Fitting a minibinder to a YbaB/EbfC family protein

How can a small protein hold on to a helical surface that mixes oily side chains with charged ones? It has to cover the former without stranding the latter away from water or a partner. That was the problem posed by our target, a YbaB/EbfC DNA-binding family protein from Micromonosporaceae.

The target sequence: MRDVDAAEDWLDSWVAGVNTQAERTAQLARQVAALSAKARSEDGTITVTVGASGQIVGLDLDDRAAGRRTGAELSAEILTVMRAAQGRLTQEVAEQVRETVGTDTETGRAVVDSFSRRFPEEPEPDEVRRDGR

The starting binder, with 70 residues: SSDAVRQFENFVDNLFGVMDKALEGRISAIAASGDELAAEDIERVSKIWYENKAKVIALYGELIDVLAAE

The two are predicted to dock like this:
């Protein structure tokens, strides 16, 4: 094999590796752009759905949602459910990153960090402290 | 946010810089080996590289567009 042929083989192999990562990056972009996430209030009467940019795309209020709430309480609960839906969006984005580019890549870290800053995940419930241990 | 997009764009710029230097290094190594590397062969290798670079730029651009959207 000529040394020029070996250089072309090396270049083709290295280019194929770069192309694989670029294609996974584009796959991630398309999958993230198609995501939505939803959350419900504890009594199930308030459901918020958010799209890929964290924007509200759905709000479903059961007839019971307003029945025993003041307007202020209802407004606060809707915002709480919205933030929960946004936290789930971040979780779903992290899953897509793991499945495509991996979390330990520059691409994966950039995507997860972007969504985590804008849409923090909900804190874990305070059940350990409630046990009083 | 604009910080995450800017950081990713900087990463992509650095990646292409590394890619260009890797090609330059390969051509230099072949030349130093004493092998005859005709201008036509260099042009062929370079063409493969730059055609692929345009494709890679477009693919990374899809993610940049998603991160820039709100």

Nothing here was measured; every structure and outcome was predicted. Each trial made substitutions in the binder, starting from the best design so far, and was judged against that design.

Trial 1, E62K/L67H, replaced a glutamate paired with target Arg30 and a leucine resting on target Val111. With these substitutions, binding was likely to be far poorer. No reliable complex emerged, so charge repulsion and lost hydrophobic packing were only plausible explanations.

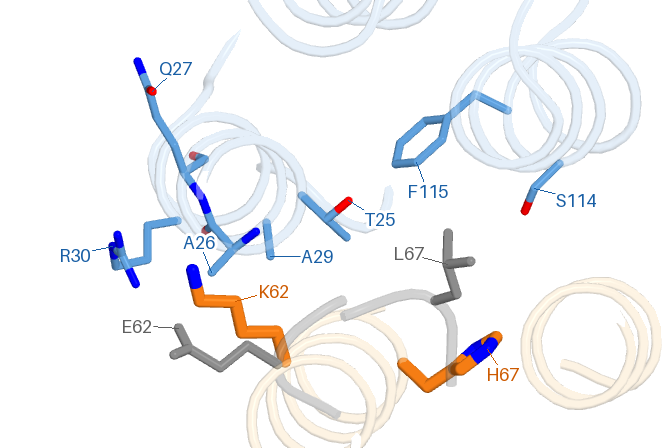
E62K/L67H laid onto the earlier pose near target Arg30 and Phe115, with old side chains gray, new ones orange and target residues blue. Each close-up shows one of several predicted models, with close polar atoms joined by dashes; a bond that most other predictions lack is treated as absent in the text.

Trial 2, E70L, changed the terminal glutamate, which made a backbone hydrogen bond with target Ser53. This variant was predicted to bind far better and became the best design so far. The leucine lay against target Ser53, Ser114 and Phe115, where the aromatic ring presumably suited hydrocarbon better than a charge.

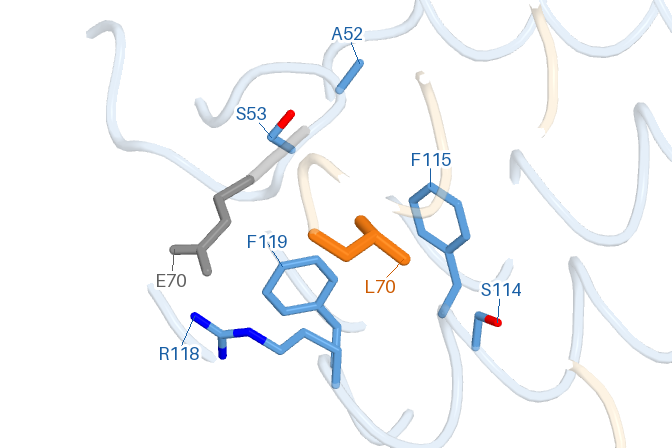
E70L beside target Ser53, Ser114 and Phe115.

Trial 3, V5N/L15F, altered a valine grazing target Ala110 and Ser114 and a leucine touching target Val18. Afterward, predicted binding was reduced. The phenylalanine still met Val18 and the asparagine only brushed Ser114. Elsewhere, binder Asp35 approached target Asp3, a possible source of repulsion.

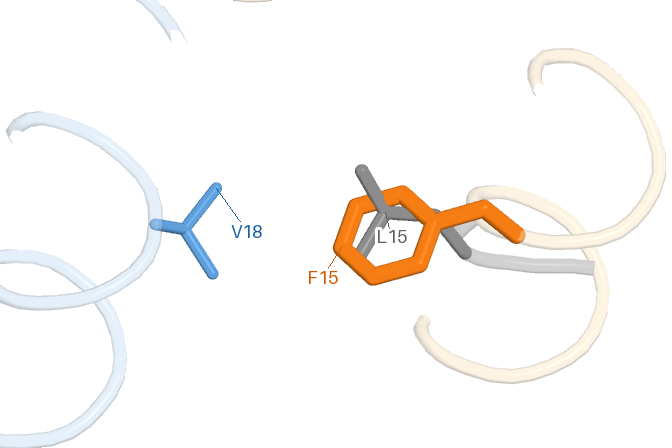
L15F beside target Val18.

Trial 4, N52Y/E62I, replaced an asparagine that touched target Val15 and hydrogen-bonded to target Asn19, along with the partner of target Arg30. Association was expected to weaken sharply. The binder could not be placed with confidence, perhaps because both polar pairings had been disrupted.

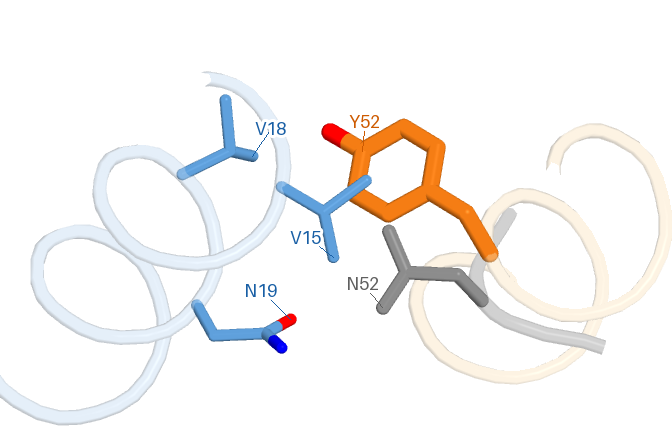
N52Y near target Val15, Val18 and Asn19.

Trial 5, A4W, enlarged an alanine then lying against target Asp113. Our model suggested that this greatly hindered recognition. The tryptophan reached target Ser114, Arg117 and Arg118, and contacts also appeared at distant target Asp3, so its bulk may have shifted the whole binder.

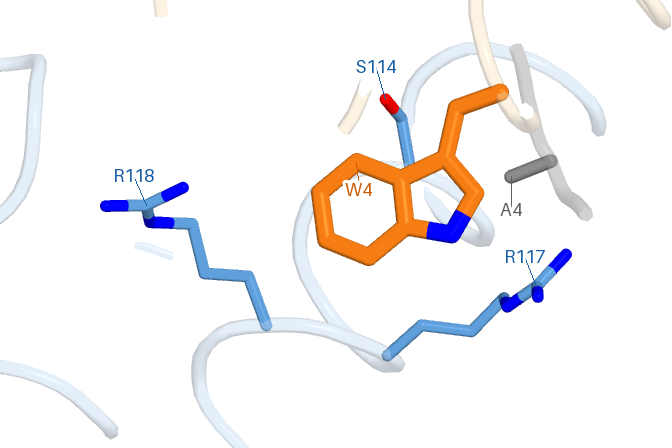
A4W near target Ser114, Arg117 and Arg118, with the old binder laid onto the new pose.

Trial 6, I48R/W49Y, changed neighbors in the second helix: an isoleucine then lacking steady contact and a tryptophan skimming target Trp14. With both in place, binding was predicted to be better, and they were carried forward. The arginine lay along target Leu11 and formed a salt bridge with target Asp12, while the tyrosine nestled against target Trp10, Leu11 and Trp14. Either the charge match or the ring's fit could have been responsible.

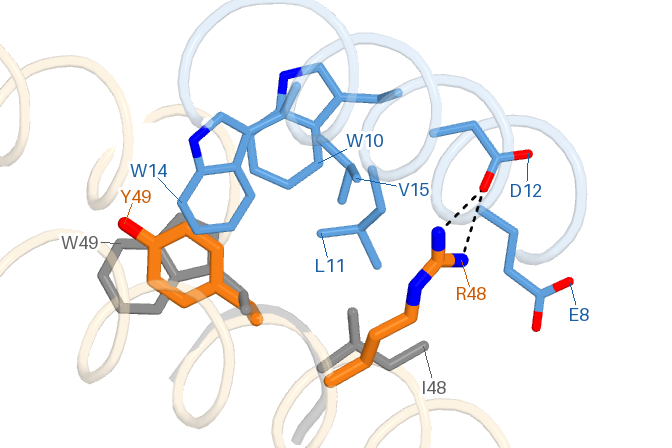
I48R/W49Y among target Trp10, Leu11, Asp12 and Trp14.

Trial 7, A4F/I30H, replaced first-helix residues touching target Ser114 and target Asp3 and Val4, respectively. The variant bound far worse in the model. The phenylalanine stayed on Ser114, but the histidine found no steady partner. Bulk at position 4, lost packing at 30, or both may have mattered.

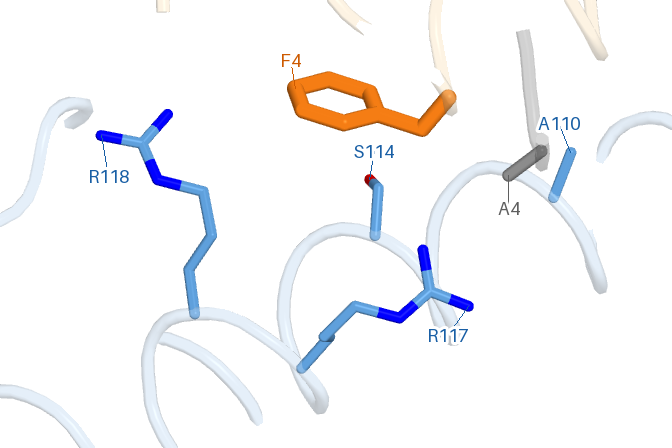
A4F near target Ala110, Ser114 and Arg117.

Trial 8, R44M/Y60S, exchanged an arginine paired with target Glu8 and a tyrosine covering target Ala22 and Thr25. Following this, computed binding was greatly reduced. Methionine touched Glu8 without balancing its charge, and serine made no lasting contact, suggesting costs in both attraction and packing.

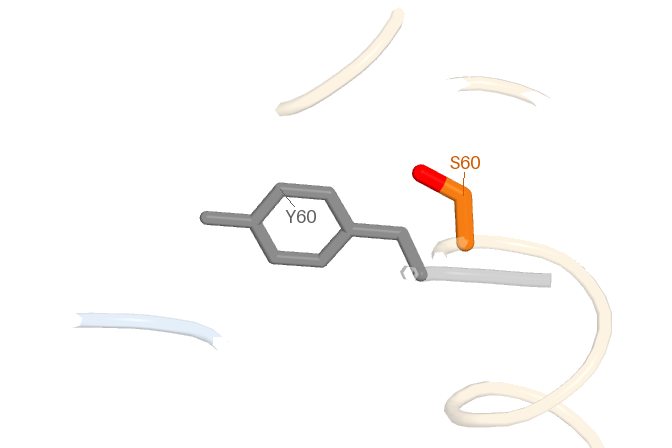
Y60S, with the old binder laid onto the new pose and no target residue near enough to draw.

Trial 9, S1L/E62H, changed a serine just reaching target Ser114 and Arg117 and the glutamate facing target Arg30. When these were applied, the hold on the target was expected to weaken greatly. Leucine merely grazed Ser114 and histidine had no stable contact, making the lost salt bridge the likelier cause.

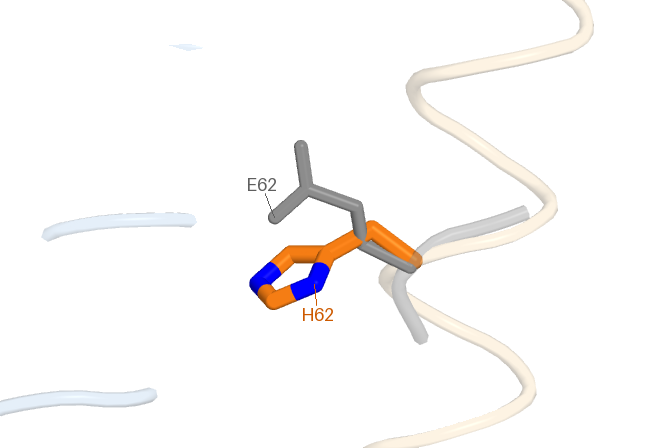
E62H, with the old binder laid onto the new pose and no target residue within drawing range.

Trial 10, A22E, replaced a first-helix alanine resting on target Trp10. Our model suggested that recognition was essentially unaffected, and the substitution was not kept. Glutamate still touched the ring, perhaps through its methylene groups while its charge stayed in water.

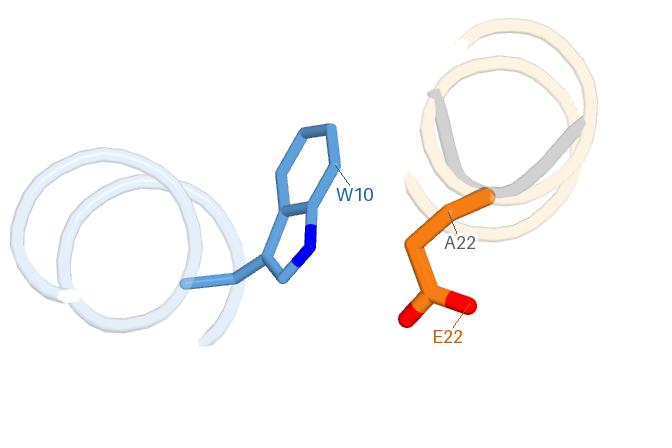
A22E beside target Trp10.

Trial 11, L23V/V66I, shortened a side chain on target Trp10 and enlarged one on target Ala29. Binding was predicted to be comparable, so neither was adopted. Both contacts survived and the isoleucine also reached target Ala33, suggesting some latitude in hydrophobic size.

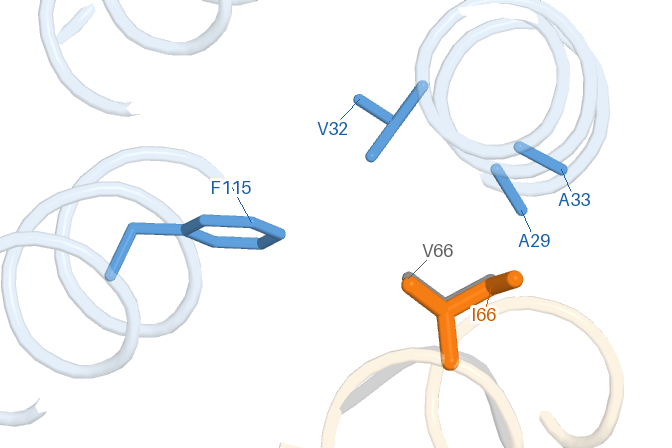
V66I near target Ala29, Val32 and Ala33.

Trial 12, M19L/I27L, replaced a first-helix methionine against target Trp14 and an isoleucine with no consistent target contact. This variant was predicted to bind better and became the best design so far. Binder Leu19 still met Trp14, and binder Leu27 remained without a steady partner. The contacts did not explain the gain.

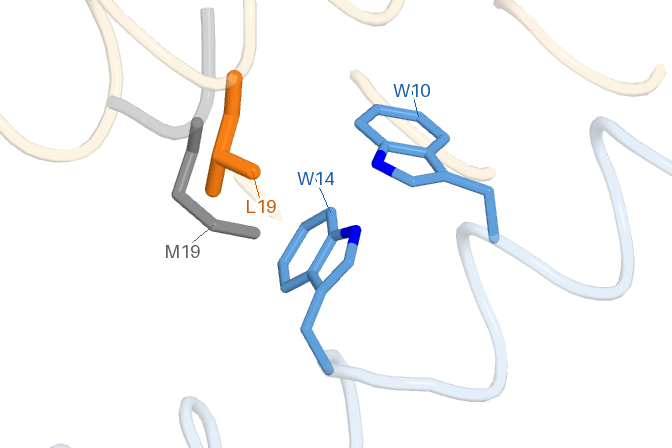
M19L near target Trp10 and Trp14.

Trial 13, E62D/L67Q, again changed the partners of target Arg30 and Val111. Following these substitutions, modelled binding fell steeply, and no dependable arrangement emerged. Aspartate retained the charge but may have lacked the reach, while glutamine may have been too polar for the valine.

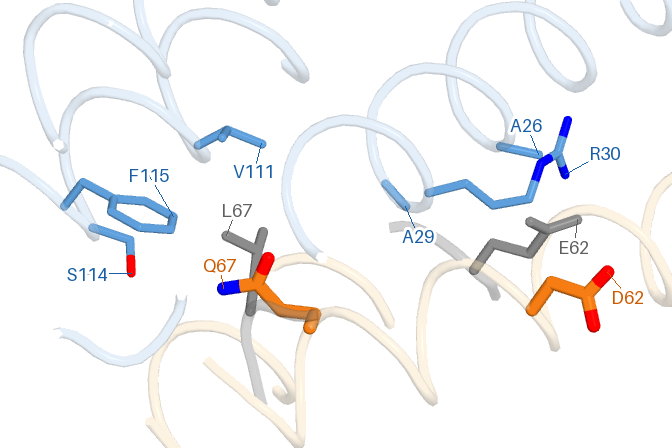
E62D/L67Q near target Arg30 and Val111.

Trial 14, V56A/L70Q, replaced a valine against target Val18 and Ala22 and the leucine against target Ser114 and Phe115. With both applied, association was expected to weaken. Alanine scarcely reached its neighbors, while glutamine kept Phe115 and made a backbone hydrogen bond with target Arg118. Less hydrophobic burial at either site was a plausible cause.

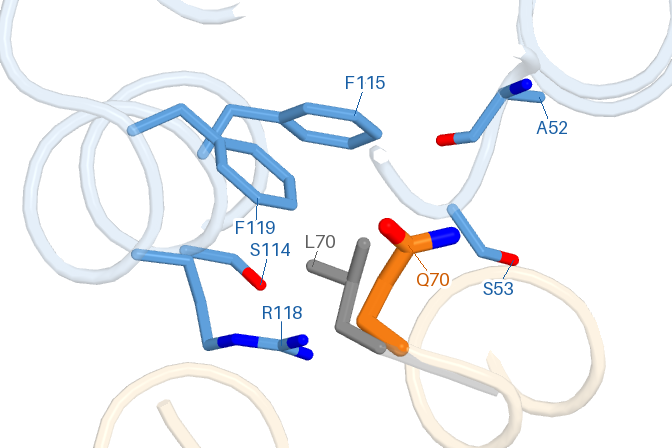
L70Q near target Ser114, Phe115 and Arg118.

Trial 15, Q7I/F11L, changed a glutamine lightly touching target Glu106 and Ala110 and a phenylalanine brushing target Gln21. Our model suggested about equal recognition, and neither was retained. Isoleucine settled on Ala110 and leucine on Glu106, but binder Leu67 lost target Val111, so gains and losses may have cancelled.

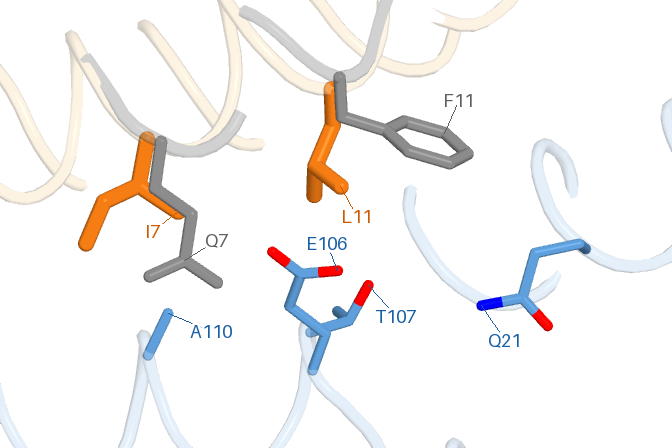
Q7I/F11L near target Gln21, Glu106 and Ala110.

Trial 16, N52E, replaced the asparagine hydrogen-bonded to target Asn19. With this substitution, binding was predicted to be poorer. Glutamate instead lay against target Trp14 and Val15, apparently trading a hydrogen bond for a charge in nonpolar surroundings.

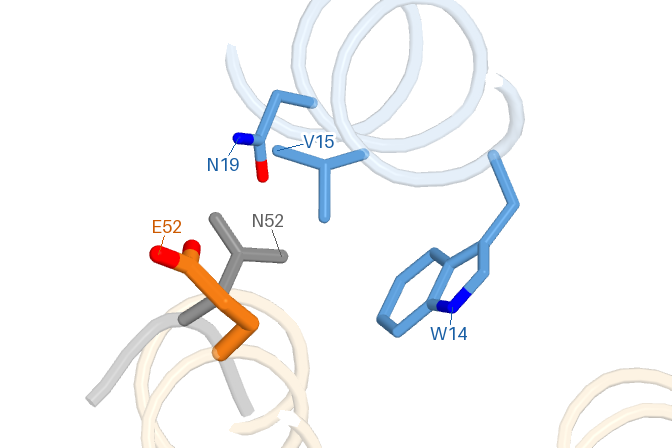
N52E near target Trp14, Val15 and Asn19.

Trial 17, R44M/R48I, removed two arginines paired with target Glu8, the second of which also engaged target Asp12 and Leu11. The variant was predicted to bind worse. Methionine touched Glu8 and isoleucine touched Leu11, but that packing seemingly could not replace the salt bridges.

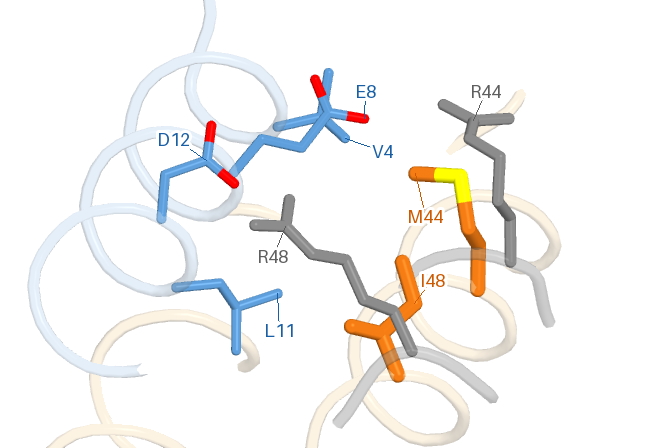
R44M/R48I near target Glu8, Leu11 and Asp12.

The best design overall carried M19L/I27L/I48R/W49Y/E70L and was predicted to bind far better than the start, with a confidently modelled interface.

Its sequence: SSDAVRQFENFVDNLFGVLDKALEGRLSAIAASGDELAAEDIERVSKRYYENKAKVIALYGELIDVLAAL

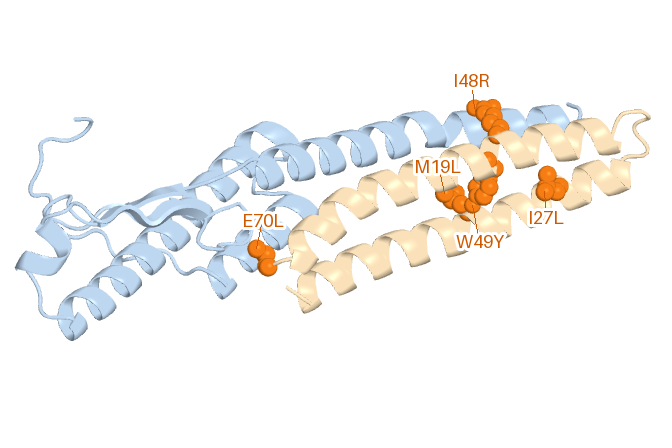
The final complex, with the target pale blue, the binder pale orange and side chains differing from the start as orange spheres.

So what did this target want? The predictions favored a long hydrophobic face with well-placed polar partners. The clearest single gain was binder Leu70 against target Ser114 and Phe115. Binder Leu19, Leu23 and Tyr49 covered the patch around target Trp10 and Trp14, and binder Ile30 met target Val4. Binder Val56, Leu59, Tyr60, Leu63, Val66 and Leu67 continued the face from target Val18 to Ala29 and across to target Val111. The favored polar residues were binder Arg44 and Arg48 at the acidic patch of target Glu8 and Asp12, neutral binder Asn52 opposite target Asn19, and binder Glu62 opposite target Arg30. Every variant lacking that glutamate fared far worse, although each carried a second substitution.

The predictions argued against a large ring at binder position 4 and an acid at 52. Less directly, through paired substitutions, they also disfavored small side chains at 56 and 60, polar ones at 30 and 67, and giving up the salt bridges.